# Side-chain changes in a nanobody designed against 5'-nucleotidase YfbR

## The starting design

The starting design was a 122-residue nanobody (VHH) that lay against a mostly helical surface of the 5'-nucleotidase YfbR. All structures and binding outcomes were computational predictions, and none was checked by measurement. Residues are numbered sequentially along each chain, without an antibody numbering scheme.

Target sequence: MLYPFSALLARMKYITRWSLMHSTRAESLSEHTCDTALLAHFLCLIAKHYTGTPCRPEVVAVAALYHDAPEIITGDMPTPVKYHSPALRDAYKALETESVRSMAALLPAELAAELTPCMDGTALTAEEHRLLKAADRLSALIKCTEEQRSGNHEFDAALTQQRAALQAMHCPEADWFLEHCLPCYTQNLDELTKQ

Starting nanobody: QVQLVESGGGSVQPGGSLRLSCVVSGYTVSDYDNGWFRQVPGKGLEWVSGIKGYTGETYYADSVKGRFTISQDNAKNTVYLQMNSLKPEDTAMYYCAADPEGRIHTGFGDYWGKGTQVTVSS

A model of the two together, with the target as the first chain:
């Protein structure tokens, strides 16, 4: 018996994010997912040690690794298309749900039971969802910051939008990251390694 | 810029009623899904109720079914939570939340208000 789930998941590296933007460095869905999982775990540790938000850092990090897996089937649909109307948004969400079911059907039952909650988000509490979403937006903000630092102004409006979206989340863990970590993303390697 | 502002909290005796309001700006209430969450001191955030902005379909946590009603007024760009038959266990900070991705009924919220306190005690 052959199970194609992992082979399909590996195709995330062929999906390019920001496909309508001129990027100085292309970002694959795989890279985004890895960065988001690292950030999500870090935000959960901030919650554990500084803000007191109850969360399971490892559970959130694993969910982050799978959170965009349905895009293998749906594609990376541009935001203006996805949200053109509430009817289209709802149809897209239904397709996303069906994509999770289709991917789970490519697994033995025991593995599908473990992975489905990671892909559809049902493994997470409301607080954990907010942390994951904050990590996702931080990943996007960092991409915009790096492009702007390289002299590319294509991402200036997106940077403003992502910062405003993070502020509207009222997520103290993200606020901590924005204050203490984000300024370092404008430093070169020598500056970072001096302390 | 998306903003959500809750009001209508306060103190009430057990069995009483309160109506929470959430005035939203930066989006049209019918375009996103909207919902209510609550947090009891010393406990985690709990999803309470959600409404799909486009269809009007409503969802409730088991703990509030039959006692709470979520609604929206598109003309006022406002989401409401009518809370009846209140119990001491309903004491919490109540947050309005919005989800442009249509997942509010599964406990997702992208944008949040600052909350309004509800206290149920004799």
């Amino acid at each position: 018996m052959l199970y194609p789930f992992s082979a399909l998941l590996a195709r995330m590296k062929y999906i390019t994010r920001w496909s309508l933007m001129h990027s100085t460095r292309a970002e694959s869905l795989s890279e985004h997912t890895c960065d988001t999982a690292l950030l999500a775990h870090f935000l959960c540790l901030i919650a554990k040690h500084y803000t007191g938000t109850p969360c399971r850092p490892e559970v959130v990090a694993v969910a982050a690794l799978y959170h965009d897996a349905p895009e293998i089937i749906t594609g990376d649909m541009p935001t203006p298309v996805k949200y053109h109307s509430p009817a289209l948004r709802d149809a897209y969400k239904a397709l996303e749900t069906e994509s999770v079911r289709s991917m789970a059907a490519l697994l033995p039952a025991e593995l599908a039971a473990e992975l489905t909650p990671c892909m559809d988000g049902t493994a997470l509490t409301a607080e954990e969802h907010r942390l994951l979403k904050a990590a996702d937006r931080l990943s996007a903000l960092i991409k915009c910051t790096e492009e702007q630092r390289s002299g590319n102004h294509e991402f200036d409006a997106a940077l403003t939008q992502q910062r405003a979206a993070l502020q509207a989340m009222h997520c103290p863990e993200a606020d901590w990251f924005l204050e203490h970590c984000l300024p370092c993303y404008t430093q070169n390697l020598d500056e970072l390694t001096k302390q | 810029q998306v903003q959500l502002v809750e009001s209508g909290g306060g103190s009430v005796q057990p069995g009483g009623s309160l109506r929470l309001s959430c005035v939203v700006s930066g989006y049209t209430v019918s375009d996103y899904d909207n919902g209510w969450f609550r947090q009891v001191p010393g406990k985690g955030l709990e999803w309470v109720s959600g409404i799909k902005g486009y269809t009007g379909e409503t969802y409730y946590a088991d703990s509030v079914k039959g006692r709470f009603t979520i609604s929206q007024d598109n003309a006022k760009n406002t989401v409401y939570l009518q809370m009846n038959s209140l119990k001491p266990e309903d004491t919490a900070m109540y947050y309005c939340a919005a989800d442009p991705e249509g997942r509010i009924h599964t406990g997702f919220g992208d944008y949040w208000g600052k909350g309004t306190q509800v206290t149920v005690s004799s």

The binder's CDR1 and CDR2 met the target helix carrying P86, R89 and D90. Its CDR3 reached from target Y83 and K93, past the basic pair K133 and R137, to A165 and A168. The framework also took part: binder F37 and L45 rested against target A126, Q39 hydrogen-bonded to target E127, and W112 lay on target R130 and M169 while bonding to the backbone of target A168.

## Step 1: E101R + Y111W

These CDR3 changes sharply reduced predicted binding relative to the starting design. Binder E101 had touched target Y83 and formed a salt bridge with K133, while binder Y111 covered target A165 and A168. The variant could not be placed reliably, but an arginine facing a lysine would plausibly turn attraction into repulsion.

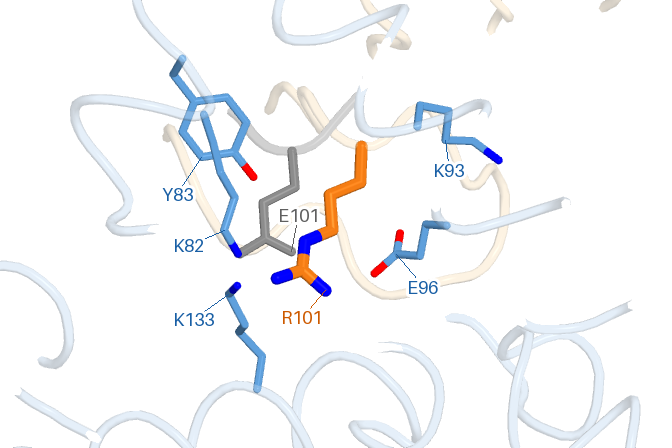
E101R is shown near target Y83, K93 and K133, with the old side chain in gray, the new one in orange and target residues in blue. The close-ups each come from a single predicted structure, whose polar contacts are dashed; the description keeps to bonds found in a majority of the models.

## Step 2: E101Y + Y111M

With this pair, the design ranked far lower. Tyrosine could not supply the charge that binder E101 had offered target K133, and methionine replaced the flat ring over target A165 and A168 with a flexible chain. Either might have mattered, since no dependable binding geometry emerged.

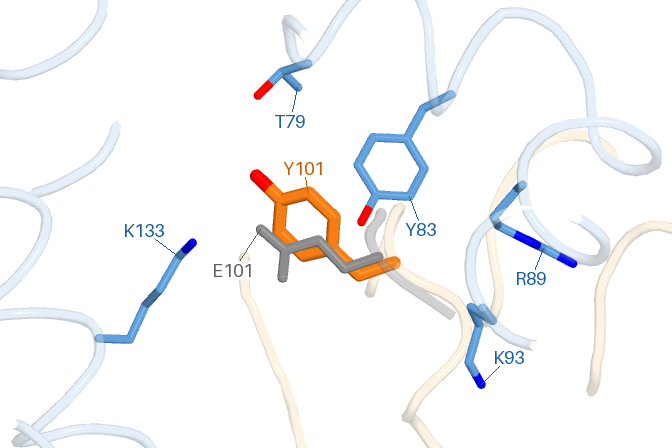
E101Y is shown with target Y83, R89, K93 and K133.

## Step 3: K52H + Y54R

Changing these CDR2 residues made the modelled interaction much weaker. Binder K52 had paired with target D90, and Y54 had leaned on target P86 and A87. The new arrangement was uncertain. Histidine, shorter and mostly neutral, probably substituted poorly in the salt bridge, while arginine added positive charge near target R89.

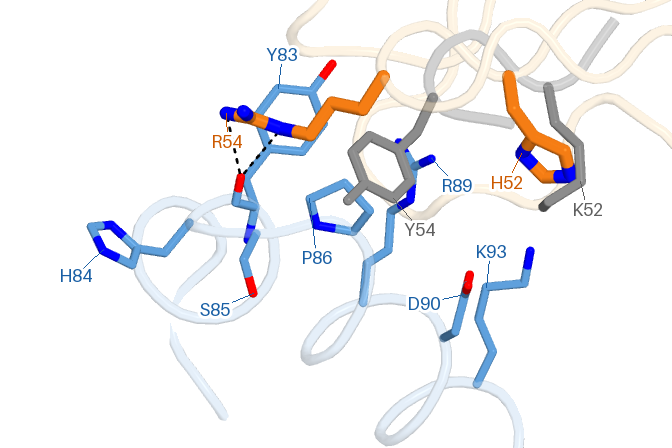
Y54R and K52H are shown with target P86, R89 and D90.

## Step 4: D31L + F108H

Predicted affinity was lower after these changes. In CDR1, D31 had made a backbone hydrogen bond with target R89, and in CDR3, F108 had rested against target G121 and H129. Leucine removed an acid near the arginine, and histidine offered a smaller, more polar ring, but the model was too uncertain to show either effect.

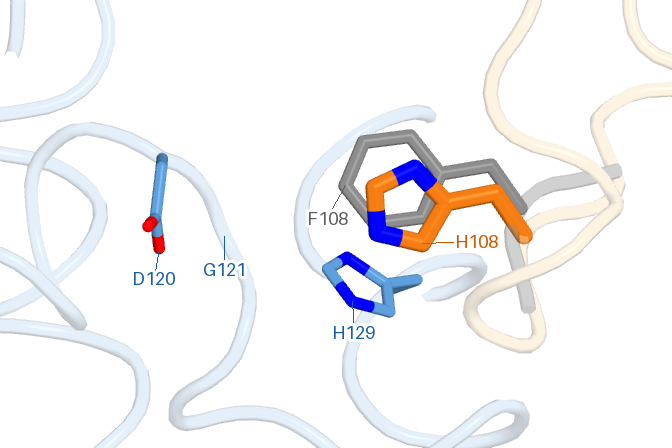
F108H is shown with target D120, G121 and H129.

## Step 5: Y54M + D110Y

This combination was far inferior by the score. Binder D110, in CDR3, had formed salt bridges with target K133 and R137, which a neutral tyrosine could not keep. Methionine also removed the ring beside target P86. Without a trustworthy complex, the lost charge pairing remained only a likely contributor.

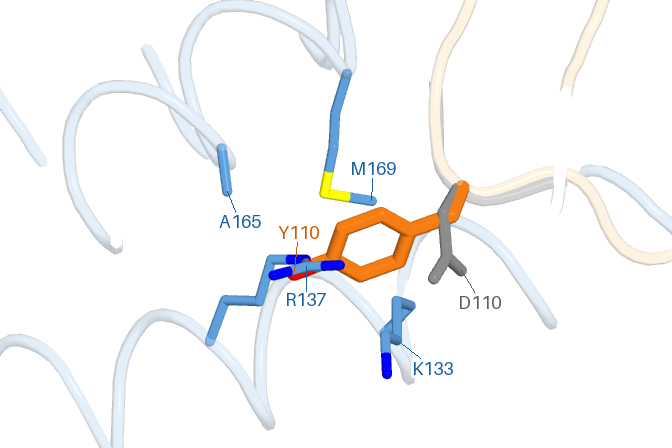
D110Y, laid onto the earlier design's pose, is shown with target K133, R137, A165 and M169.

## Step 6: E101W + F108L

Predicted binding fell steeply with these CDR3 changes. Tryptophan put a bulky, uncharged ring where an acid had met target K133, and leucine offered less surface to target G121 and H129. No reliable placement was found, although the outcome again suggested that binder position 101 needed its charge.

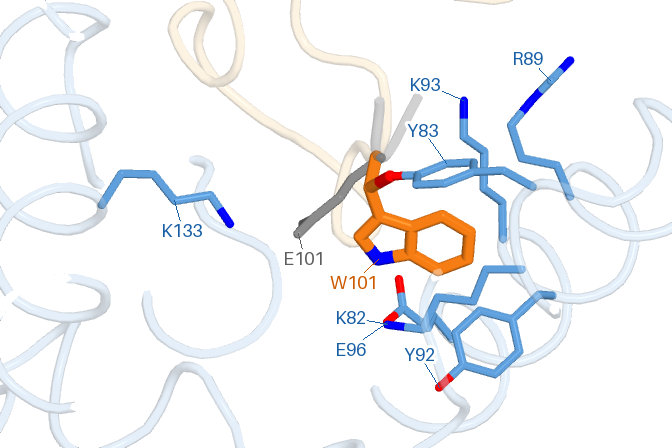
E101W is shown among target Y83, R89, K93 and K133.

## Step 7: D31F + F108M

The design ranked lower with this pair, and its position on the target was unresolved. As in step 4, it lost both the acid near target R89 and the phenyl ring against target H129, so the two effects could not be separated.

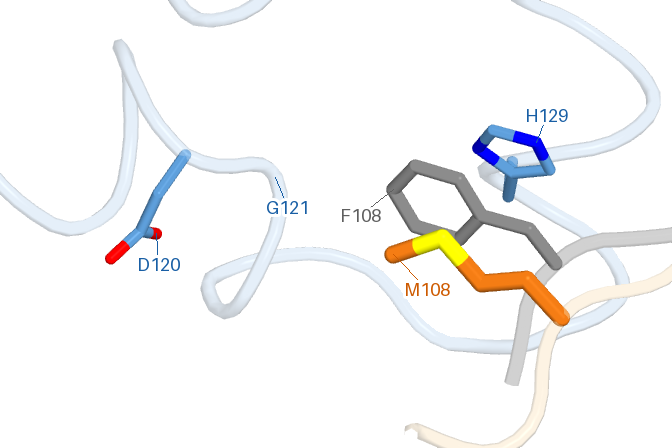
F108M is shown with target D120, G121 and H129.

## Step 8: Y54F + T55V

The modelled interaction got weaker after these conservative CDR2 changes. Binder Y54 had covered target P86 and A87, and T55 had only grazed target D90. Each change removed a hydroxyl group, perhaps unfavorable near an aspartate, but the variant's contacts could not be established.

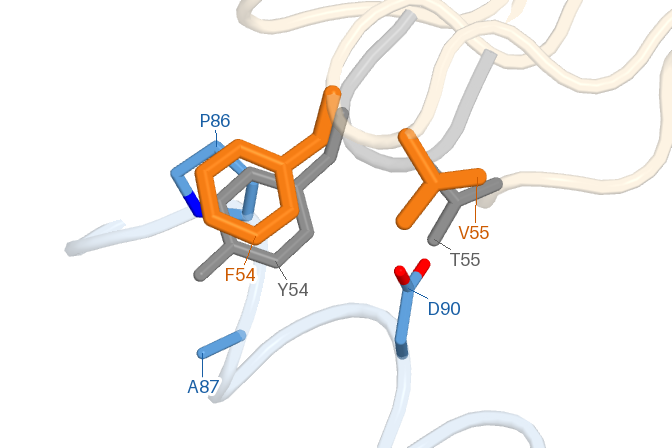
Y54F and T55V are shown with target P86, A87 and D90.

## Step 9: D31E + D33S

These CDR1 changes left predicted affinity much lower. Both binder aspartates had engaged target R89, D31 through a backbone hydrogen bond and D33 through a salt bridge. One acid was lengthened and the other removed, and no credible complex remained to show which mattered.

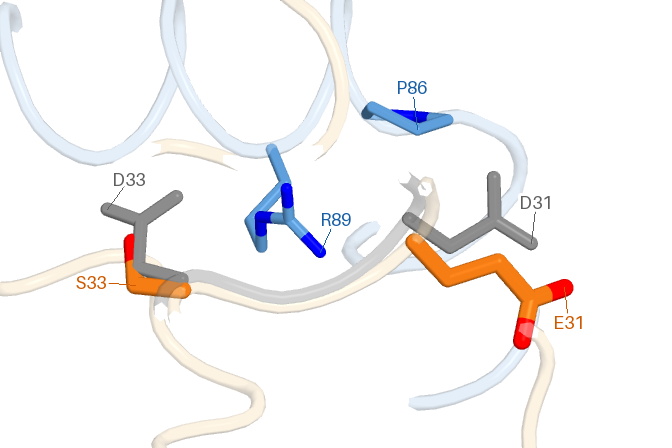
D31E and D33S are shown with target P86 and R89.

## Step 10: Y54H + E101D

Predicted binding improved, and this variant became the current lead. Binder H54 stayed against target P86, gave up A87 and gained a hydrogen bond to D90. Binder D101 kept the salt bridge with target K133, hydrogen-bonded to Y83 and touched K93. A like-charge approach between binder R103 and target K133 also disappeared. Both shorter side chains seemed to position their polar groups well, though neither change was tested alone.

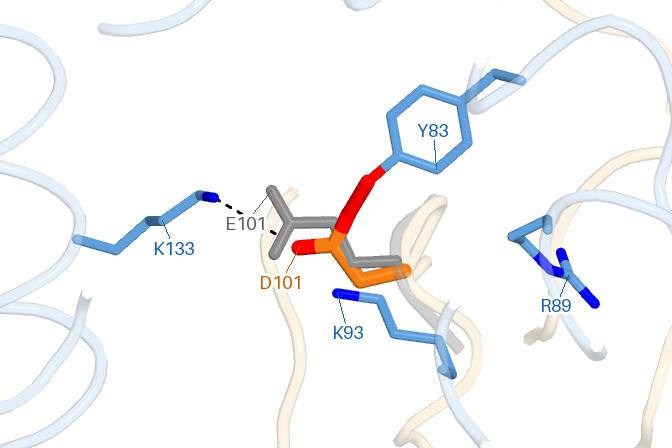
E101D is shown with target Y83, R89, K93 and K133.

## Step 11: P100Y + G109A

Against the current lead, these CDR3 changes ranked far lower. Binder P100 had only brushed target Y83 and R89, and G109 had scarcely reached target H129, so the old contacts explained little. The variant's placement was doubtful. Proline and glycine have unusual backbone preferences, and replacing them may have disturbed the loop.

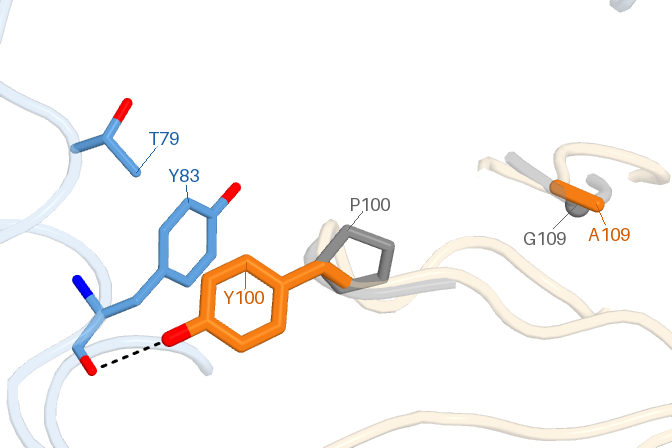
P100Y and G109A are shown with target T79 and Y83.

## Step 12: S30M + F108W

This pair was superior by the score and was carried forward. In CDR1, M30 remained as marginal to target P86 as the serine had been, while binder W108 met the same target residues as before, G121 and H129. The unchanged partners did not explain the gain, although a broader ring may have covered that patch more fully.

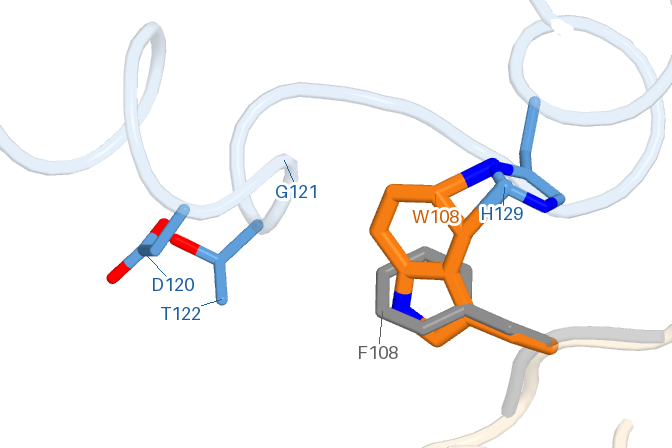
F108W is shown with target D120, G121, T122 and H129.

## Step 13: H54N + R103E

Predicted affinity dropped far below that of the current lead. Binder N54 kept the contact with target P86 and the hydrogen bond to D90, though it no longer lay against the aspartate. In CDR3, E103 replaced a like-charge approach to target K93 with a salt bridge. These apparently favorable contacts did not account for the loss.

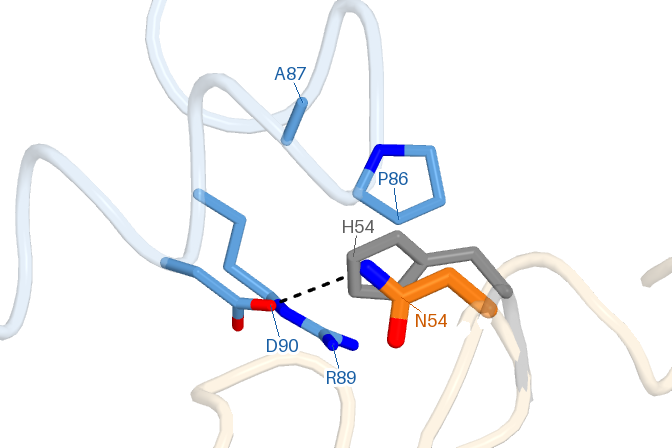
H54N is shown with target P86, A87, R89 and D90.

## Step 14: K52Y + H54G

These CDR2 changes greatly weakened the modelled interaction. Binder K52 had formed a salt bridge with target D90, and H54 had hydrogen-bonded to it while touching P86. Tyrosine lacked the charge and glycine had no side chain, which may explain why the variant found no convincing position.

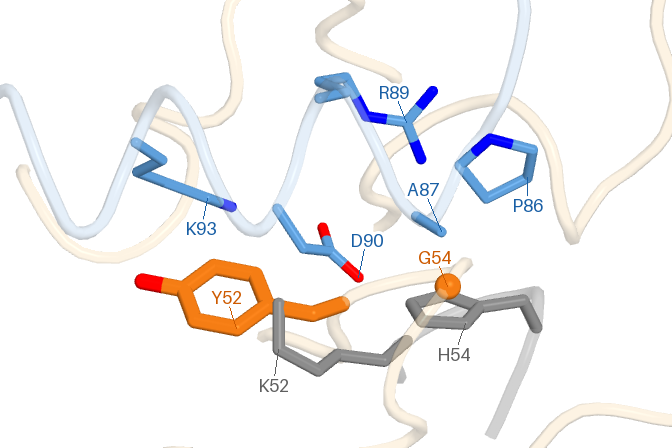
H54G and K52Y are shown with target P86, R89 and D90.

## Step 15: D33Y + P100E

Predicted binding was reduced by this pair. Binder Y33 traded a salt bridge with target R89 for simple contact and hydrogen-bonded to D90, while binder E100 touched target Y83 and paired with R137. However, binder K52 lost its salt bridge to target D90, along with its unfavorable proximity to R89, and binder D110 lost its bridge to target R137. The new residues appeared to compete for partners already in use.

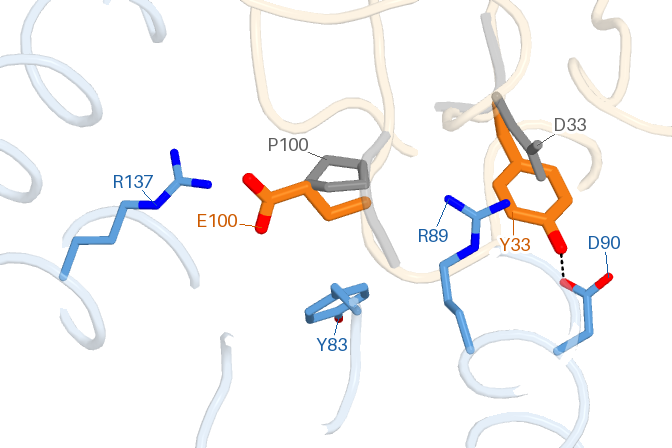
P100E and D33Y are shown with target Y83, R89, D90 and R137.

## Step 16: D101Q + R103E

The resulting design was much inferior by the score and could not be positioned with confidence. Glutamine removed the charge that binder D101 had presented to target K133, and glutamate reversed the charge beside target K93. Both changes echoed earlier losses, so neither could be singled out.

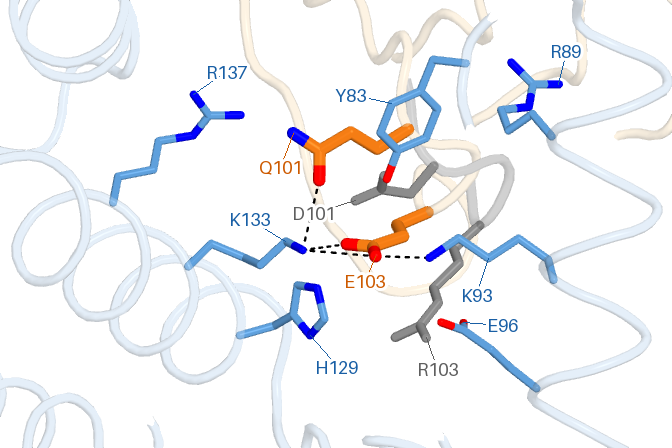
D101Q and R103E are shown with target Y83, K93, K133 and R137.

## Step 17: H54Y + W108F

Restoring these starting residues made predicted affinity much lower. Binder Y54 still touched target P86 but lost the hydrogen bond to D90, while binder F108 retained target G121 and H129. The result supported keeping the histidine and tryptophan together, without revealing the share of each.

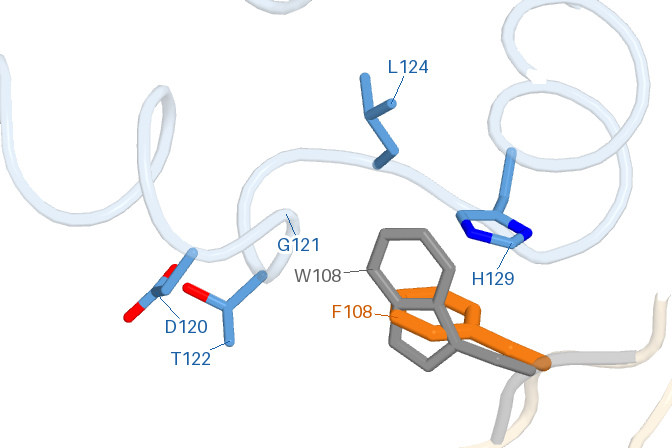
W108F is shown with target G121, T122 and H129.

## Step 18: D33S + T106N

This variant ranked higher and became the current lead. Binder D33 had paired with target R89 but also sat near the like-charged D90. S33 had no persistent target contact, and neither did CDR3 position 106 before or after. Elsewhere, binder P100 gained a backbone hydrogen bond with target R89, and binder K52 no longer crowded that arginine. Relief of charge conflicts may have helped, but D33S had also featured in the loss at step 9, so any benefit seemed to depend on context.

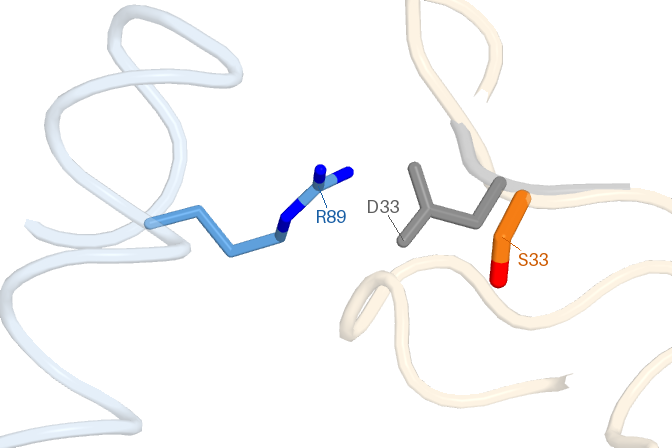
D33S is shown with target R89.

## The final design

The best design overall came from step 18 and carried S30M + D33S + Y54H + E101D + T106N + F108W. It ranked far higher than the start, although its interface was predicted with only moderate confidence.

Final nanobody: QVQLVESGGGSVQPGGSLRLSCVVSGYTVMDYSNGWFRQVPGKGLEWVSGIKGHTGETYYADSVKGRFTISQDNAKNTVYLQMNSLKPEDTAMYYCAADPDGRIHNGWGDYWGKGTQVTVSS

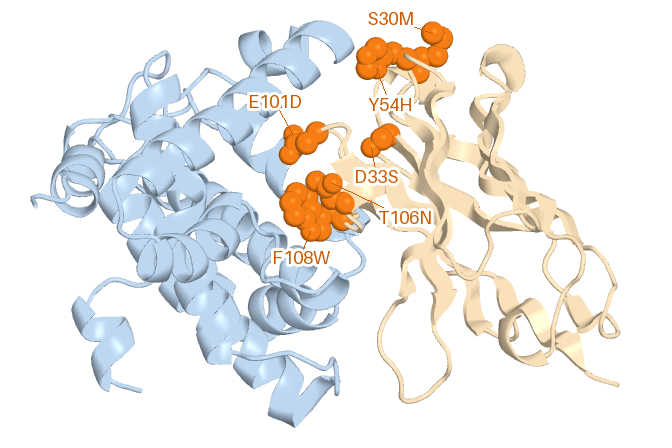
The final complex is shown with the target in pale blue, the binder in pale orange and the side chains that differ from the start as orange spheres.

## What the predictions favored at this site

Because changes came in pairs, these preferences are inferences. The predictions favored short acids facing the target's basic residues. Binder D101 hydrogen-bonded to target Y83 and, in the final model, paired with K93 rather than K133, while binder D110 paired with target R137. Target D90 was best served by a lysine at binder position 52 and a histidine at 54, whose ring also covered target P86. Target R89 was held through backbone hydrogen bonds involving binder D31 and P100.

Aromatic residues supplied much of the remaining interface. Binder W108 covered target G121, T122 and H129, and binder Y111 lay over target A165 and A168 while hydrogen-bonding to R137. The framework residues F37, L45 and W112 stayed in contact, but alternatives there were never tested.

The predictions argued against removing the acid at binder position 101 or 110, replacing D31, K52 or Y111, putting a smaller side chain at 108, or disturbing P100 and G109. They also cautioned against adding salt bridges for their own sake, since the variants in which binder E100 or E103 formed one both ranked lower.